# Side-chain changes in a minibinder for an Elstera HPt protein

A tyrosine flanked by charged residues marks the helical binding site on the target, an HPt domain-containing protein from Elstera. An 85-residue minibinder lies across this site on its second and third helices. Every structure and binding outcome described here is computed, not measured.

Target: MQATALEARDQRSFGRRTLLDTNQLSELRNILSPCDLRKLIGDVIGVVQQCTRAIRSTRGRATADTLRNAYDLYGTAASFGLMPLASAAERVVSTAKTGDGPQPLSVQARELVSVGETTVEALLVWIDQAAPEKAA

Starting binder: MEAFYRIFKEAVRRLEDIRDRAPPEKAEAVARFIARIIDQFQAQVDRALAYADGDEEEVAEDAEYFEEHVDRVIEFLERLIPSPQ

In silico complex, binder last:
Amino acid sequence: MQATALEARDQRSFGRRTLLDTNQLSELRNILSPCDLRKLIGDVIGVVQQCTRAIRSTRGRATADTLRNAYDLYGTAASFGLMPLASAAERVVSTAKTGDGPQPLSVQARELVSVGETTVEALLVWIDQAAPEKAA
Amino acid sequence: MEAFYRIFKEAVRRLEDIRDRAPPEKAEAVARFIARIIDQFQAQVDRALAYADGDEEEVAEDAEYFEEHVDRVIEFLERLIPSPQ
Repeated sequence: MQATALEARDQRSFGRRTLLDTNQLSELRNILSPCDLRKLIGDVIGVVQQCTRAIRSTRGRATADTLRNAYDLYGTAASFGLMPLASAAERVVSTAKTGDGPQPLSVQARELVSVGETTVEALLVWIDQAAPEKAA
Repeated sequence: MEAFYRIFKEAVRRLEDIRDRAPPEKAEAVARFIARIIDQFQAQVDRALAYADGDEEEVAEDAEYFEEHVDRVIEFLERLIPSPQ
């Protein structure tokens, strides 16, 4: 059992709070070789990193770049089962388009970048376990 | 509005072609994954149209973003789920 409430984010405690839908990702293991799986996940990570860097540079302003990159994050995350990232991106898109939201766009953008970075870390851990580079 | 549906229908056609090319031993896993991608593209269309409020330039811009995303995902899958032979 984890020591704090934040560490109680495991599958049983939060249900839908896991960063990765590992069932969906594991199905890709049945389709792709380990090498191809690493290539695909690397491409996904690259998109997430490019988009979060771009959103960070807009400093949370409602620019076309913020909207375009949040759209890209939303679509990519939703397609590959990165649902907390998809939800964070969706909030940024909604607020940028409507001007309304429960929090300022700059706060949502910082949250989106943070979730994106954490998602990349989770993907790196997952891919090393699911398709390890052969060392032995 | 019609741009989104046109892009989505073309995407479904392309995804179904990928599904149908899968080797028999992988057919069920590929079909499940393709069905999930189709569902996610449909959800993206639904969300994009819910945000659209009659601004034709905004709708066209969003459709362009959707098309670019669709193409990227499908190209990833075409490269990695090989056609037969």

Each candidate is built from, and compared with, the baseline, meaning the best design so far. All changes are in the binder.

## 1. Y51T and D62V

Y51, on helix 2, rests against target V93, S94 and K97. D62, on helix 3, hydrogen-bonds to target Y71 and forms a salt bridge with K97. Replacing both leaves predicted binding about level, so the baseline stands. T51 only grazes K97 and V62 keeps a nonpolar contact with Y71, suggesting that the lost interactions are dispensable.

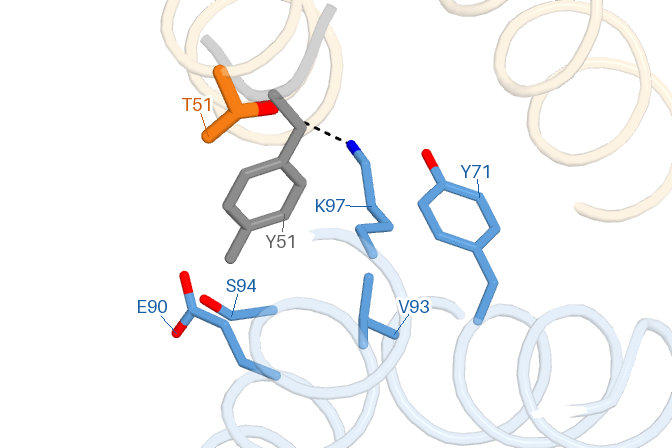
Y51T near target V93, S94 and K97, with the old side chain gray, the new one orange and target residues blue. In every panel, a dashed line is a polar contact in that particular model; only those that persist from model to model count as bonds in the text.

## 2. I37V

I37, on helix 2, touches target S79. Valine makes no clear difference to predicted binding and is not kept. One carbon shorter, it scarcely reaches S79, so this contact probably contributes little.

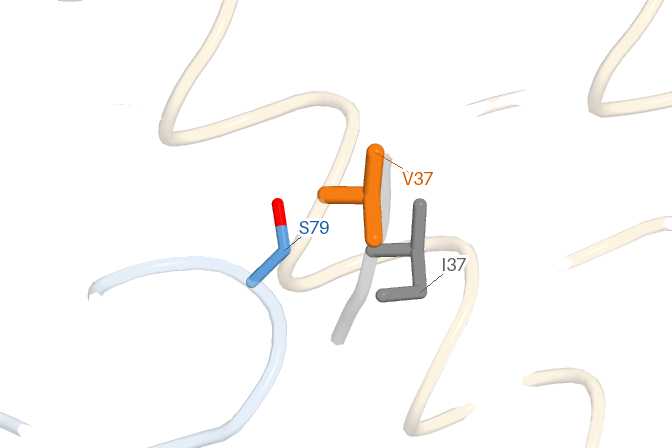
I37V beside target S79.

## 3. Q40A

Q40, on helix 2, lies against target A78. The candidate is an equivalent predicted binder, and the baseline remains. Alanine contacts both A78 and S79, which implies that these small residues need no long polar partner.

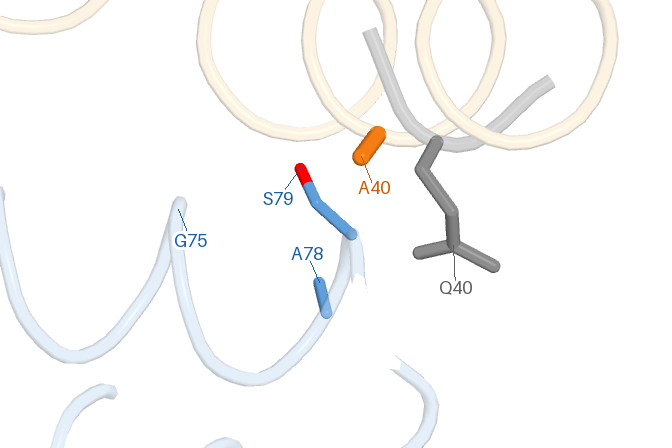
Q40A with target G75, A78 and S79.

## 4. F41Y and R79Y

F41, on helix 2, brushes target S79, while R79, on helix 3, forms a salt bridge with target D43. Predicted binding holds steady, and neither change is retained. Y41 remains marginal and Y79 finds no lasting partner. A new hydrogen bond from binder R47 to target Y74 may offset the missing bridge.

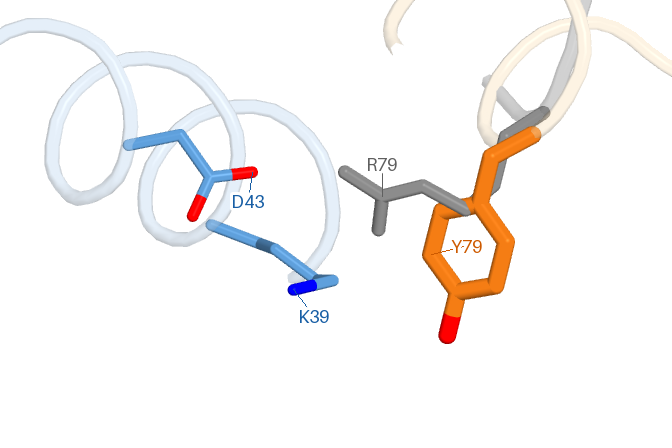
R79Y near target K39 and D43.

## 5. R36S and R79W

R36, on helix 2, contacts target Q24, and R79 pairs with target D43. Together the changes are predicted to diminish binding and are dropped. The binder can no longer be placed reliably on the target, so its contacts offer no explanation, and neither change can be blamed alone.

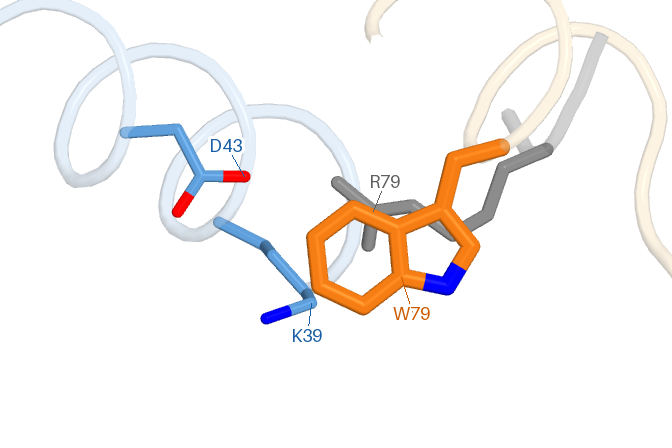
R79W with target K39 and D43.

## 6. Y65M

Y65, on helix 3, sits against target R68 and Y71. With methionine, predicted binding is essentially unchanged, as is the baseline. The flexible side chain keeps Y71 and trades R68 for L67, while binder D62 loses hold of Y71. The gains and losses may cancel.

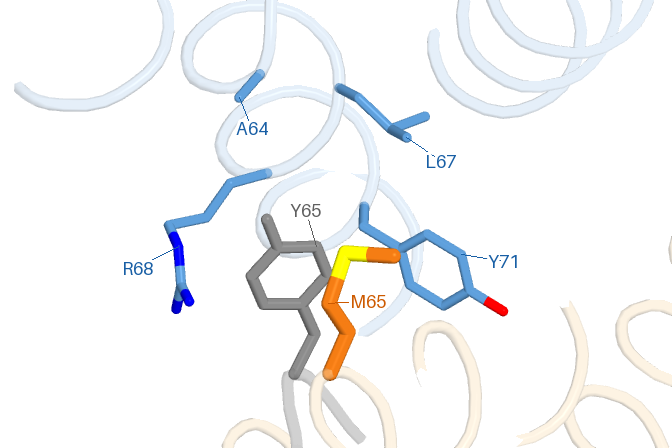
Y65M among target A64, L67, R68 and Y71.

## 7. V73Q and R79N

On helix 3, V73 skims target S79 and R79 bridges to target D43. The candidate matches the baseline as a predicted binder and is set aside. Q73 hydrogen-bonds to the hydroxyl-bearing target residues T76 and S79, perhaps compensating for N79, which makes no consistent contact.

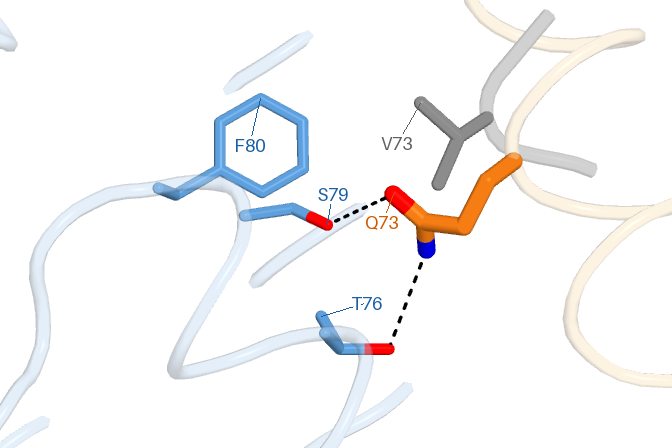
V73Q facing target T76, S79 and F80.

## 8. A29I and Y65W

A29, on helix 2, touches target I31, and Y65 meets target R68 and Y71. Enlarging both has little predicted effect, so neither change goes forward. I29 additionally reaches target E27, while W65 keeps Y71, loses R68 and hydrogen-bonds to target D72. Extra bulk appears tolerated but unrewarded.

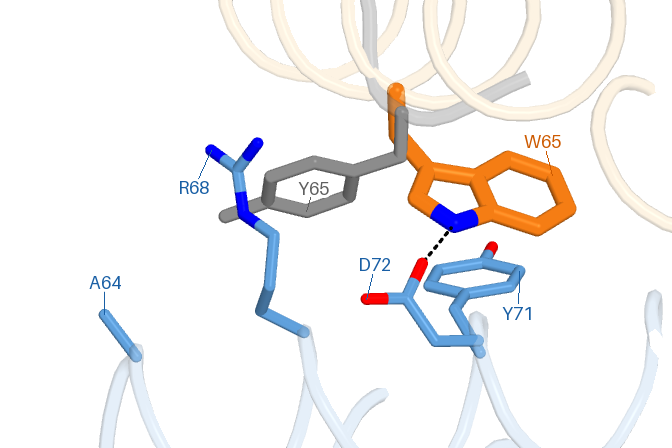
Y65W with target A64, R68, Y71 and D72.

## 9. R72K

Binder R72, on helix 3, forms a salt bridge with target D72. The change is neutral for predicted binding, and arginine stays. Lysine preserves the bridge, suggesting that either positive side chain serves.

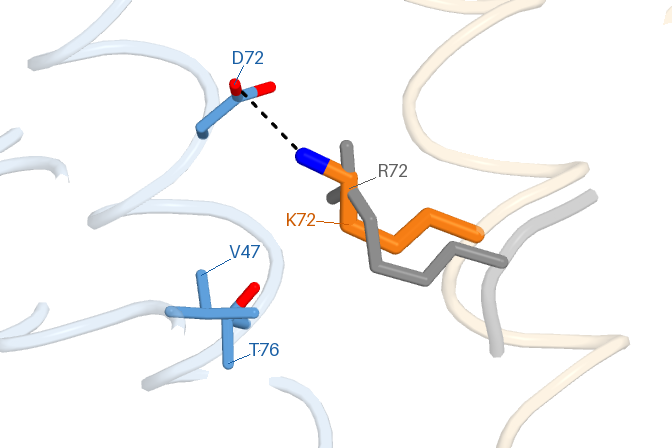
R72K near target V47, D72 and T76.

## 10. F33G and R47F

On helix 2, F33 nestles against target Q24, L28 and F80, and R47 forms a salt bridge with target E90. The candidate is a poorer predicted binder and is discarded. F47 touches target Y71, Y74, E90 and V93 but cannot pair charges, and G33 gives up the ring's contacts. Uncovering a hydrophobic patch and putting glycine in a helix are plausible costs, though the two changes are not separated.

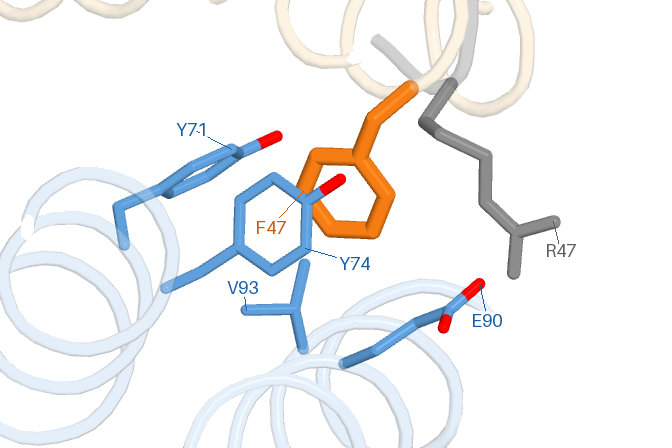
R47F among target Y71, Y74, E90 and V93.

## 11. Y65F and P84S

Y65 contacts target R68 and Y71, whereas P84, in the binder's tail, has no stable target partner. The pair is predicted to boost binding greatly, and this candidate becomes the baseline.

F65 keeps both contacts and adds target L67, while S84 stays clear of the target. Elsewhere, binder H69 gains a hydrogen bond to target D72, and binder F76 reaches target V47. A ring without a hydroxyl may sit more easily in the nonpolar patch by L67, but an indirect contribution from P84S cannot be excluded.

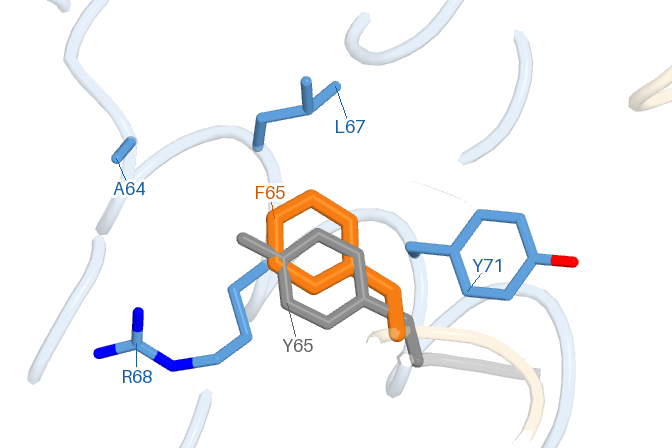
Y65F against target A64, L67, R68 and Y71.

## 12. E68K

Binder E68, on helix 3, lies just within reach of target R68. Reversing its charge is predicted to diminish binding, so glutamate stays. K68 has no persistent target contact, and repulsion from the arginine is a likely cause.

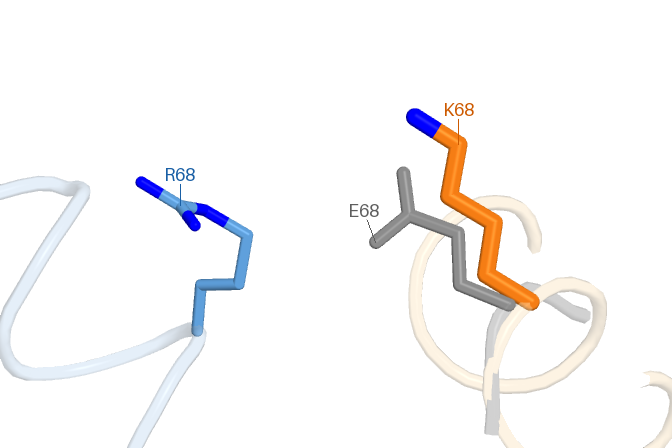
E68K near target R68.

## 13. F65M

F65 rests on target L67, R68 and Y71. Methionine gives a poorer predicted binder and is not adopted. It touches the same three residues, so the difference may lie in fit, with a flat, rigid ring filling the patch better. Because S84 is present in both designs, this comparison shows that phenylalanine itself matters in the models.

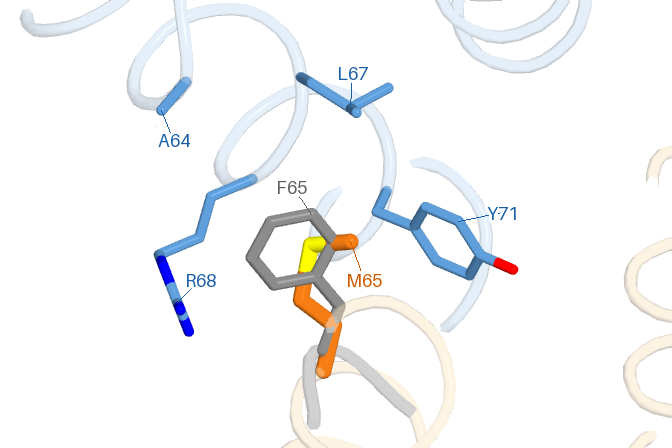
F65M with target A64, L67, R68 and Y71.

## 14. F4Y

F4, on helix 1, makes glancing contact with target Y71. The added hydroxyl is predicted to diminish binding, and the baseline is kept. Y4 has no steady hold on the target, but losing so faint a contact hardly explains the result.

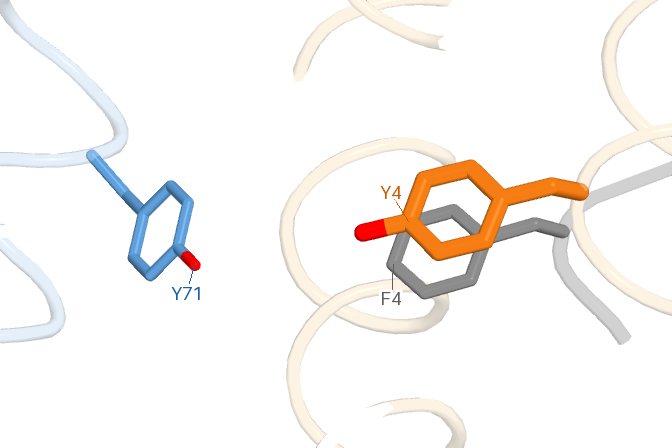
F4Y near target Y71.

## 15. H69A

H69, on helix 3, hydrogen-bonds to target D72 and lies over target G75 and T76. Alanine yields a better predicted binder, which becomes the baseline.

A69 only brushes target Y71 and D72, but other binder residues gain contacts: F33 with target F80, F65 with A64, and V73 with S79. Removing the bulky histidine may let the helix settle more snugly, outweighing the lost hydrogen bond.

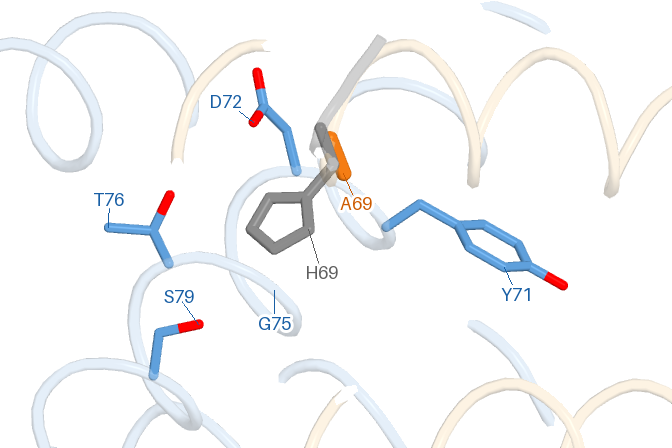
H69A over target Y71, D72, G75, T76 and S79.

## 16. I37V

In the new baseline, I37 still touches target S79. Valine again leaves predicted binding much the same and is not kept. This time it maintains the contact, so either branched side chain seems adequate.

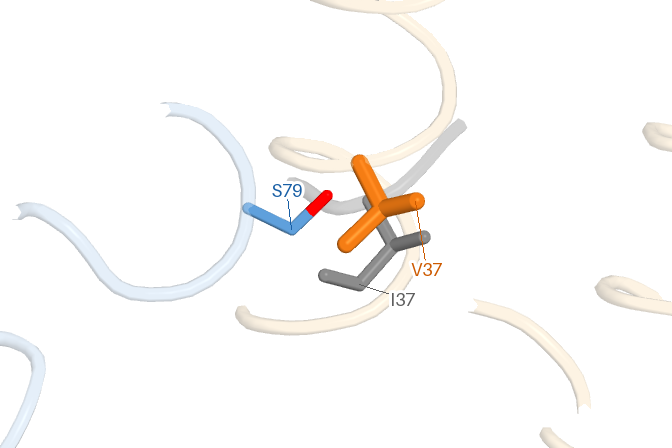
I37V next to target S79.

## 17. E58S

E58, on helix 3, now has only a tenuous contact with target K97. Serine brings no appreciable change in predicted binding, and the baseline holds. S58 hydrogen-bonds to K97 and binder Y51 to target E90, but these probably exposed bonds may gain little over bonds to water.

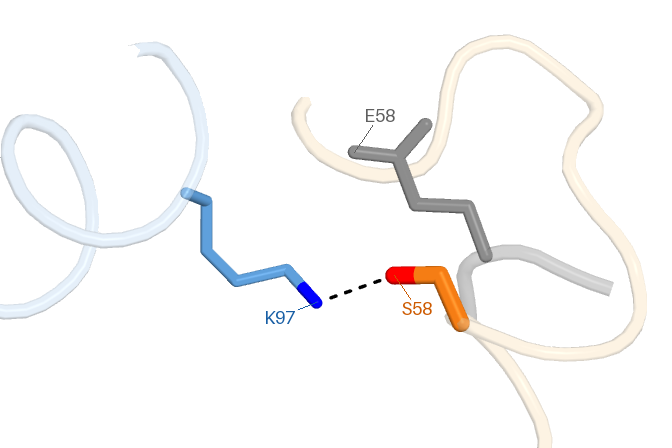
E58S beside target K97.

## The best design and the target's preferences

The best design carries Y65F, P84S and H69A. It is a far better predicted binder than the starting design, and its interface is modelled with confidence.

Sequence: MEAFYRIFKEAVRRLEDIRDRAPPEKAEAVARFIARIIDQFQAQVDRALAYADGDEEEVAEDAEFFEEAVDRVIEFLERLIPSSQ

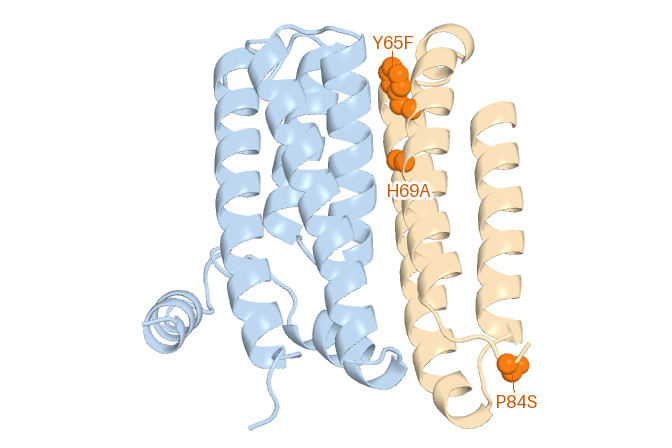
The whole final complex, with the target pale blue, the binder pale orange and side chains that differ from the start as orange spheres.

The predictions favor phenylalanine at binder position 65, against target A64, L67, R68 and Y71, and a small residue, alanine, at 69. They also favor glutamate at binder 68, which in the best design forms a salt bridge with target R68.

Hydrophobic side chains carry much of the remaining modelled interface. Binder F33 covers target L28, I31 and F80, while binder F76 and L80 converge on target L40. Binder R36, R47, R72 and R79 pair with target E27, E90, D72 and D43, respectively, although lysine serves at 72 and the bridge from 79 can be lost in some combinations. Binder positions 37, 40 and 58 accept smaller residues, and added hydrogen bonds bring no dependable gain.

The predictions argue against lysine at binder 68, methionine in place of F65, histidine at 69 and tyrosine at 4. They also disfavor combining F33G with R47F, or R36S with R79W.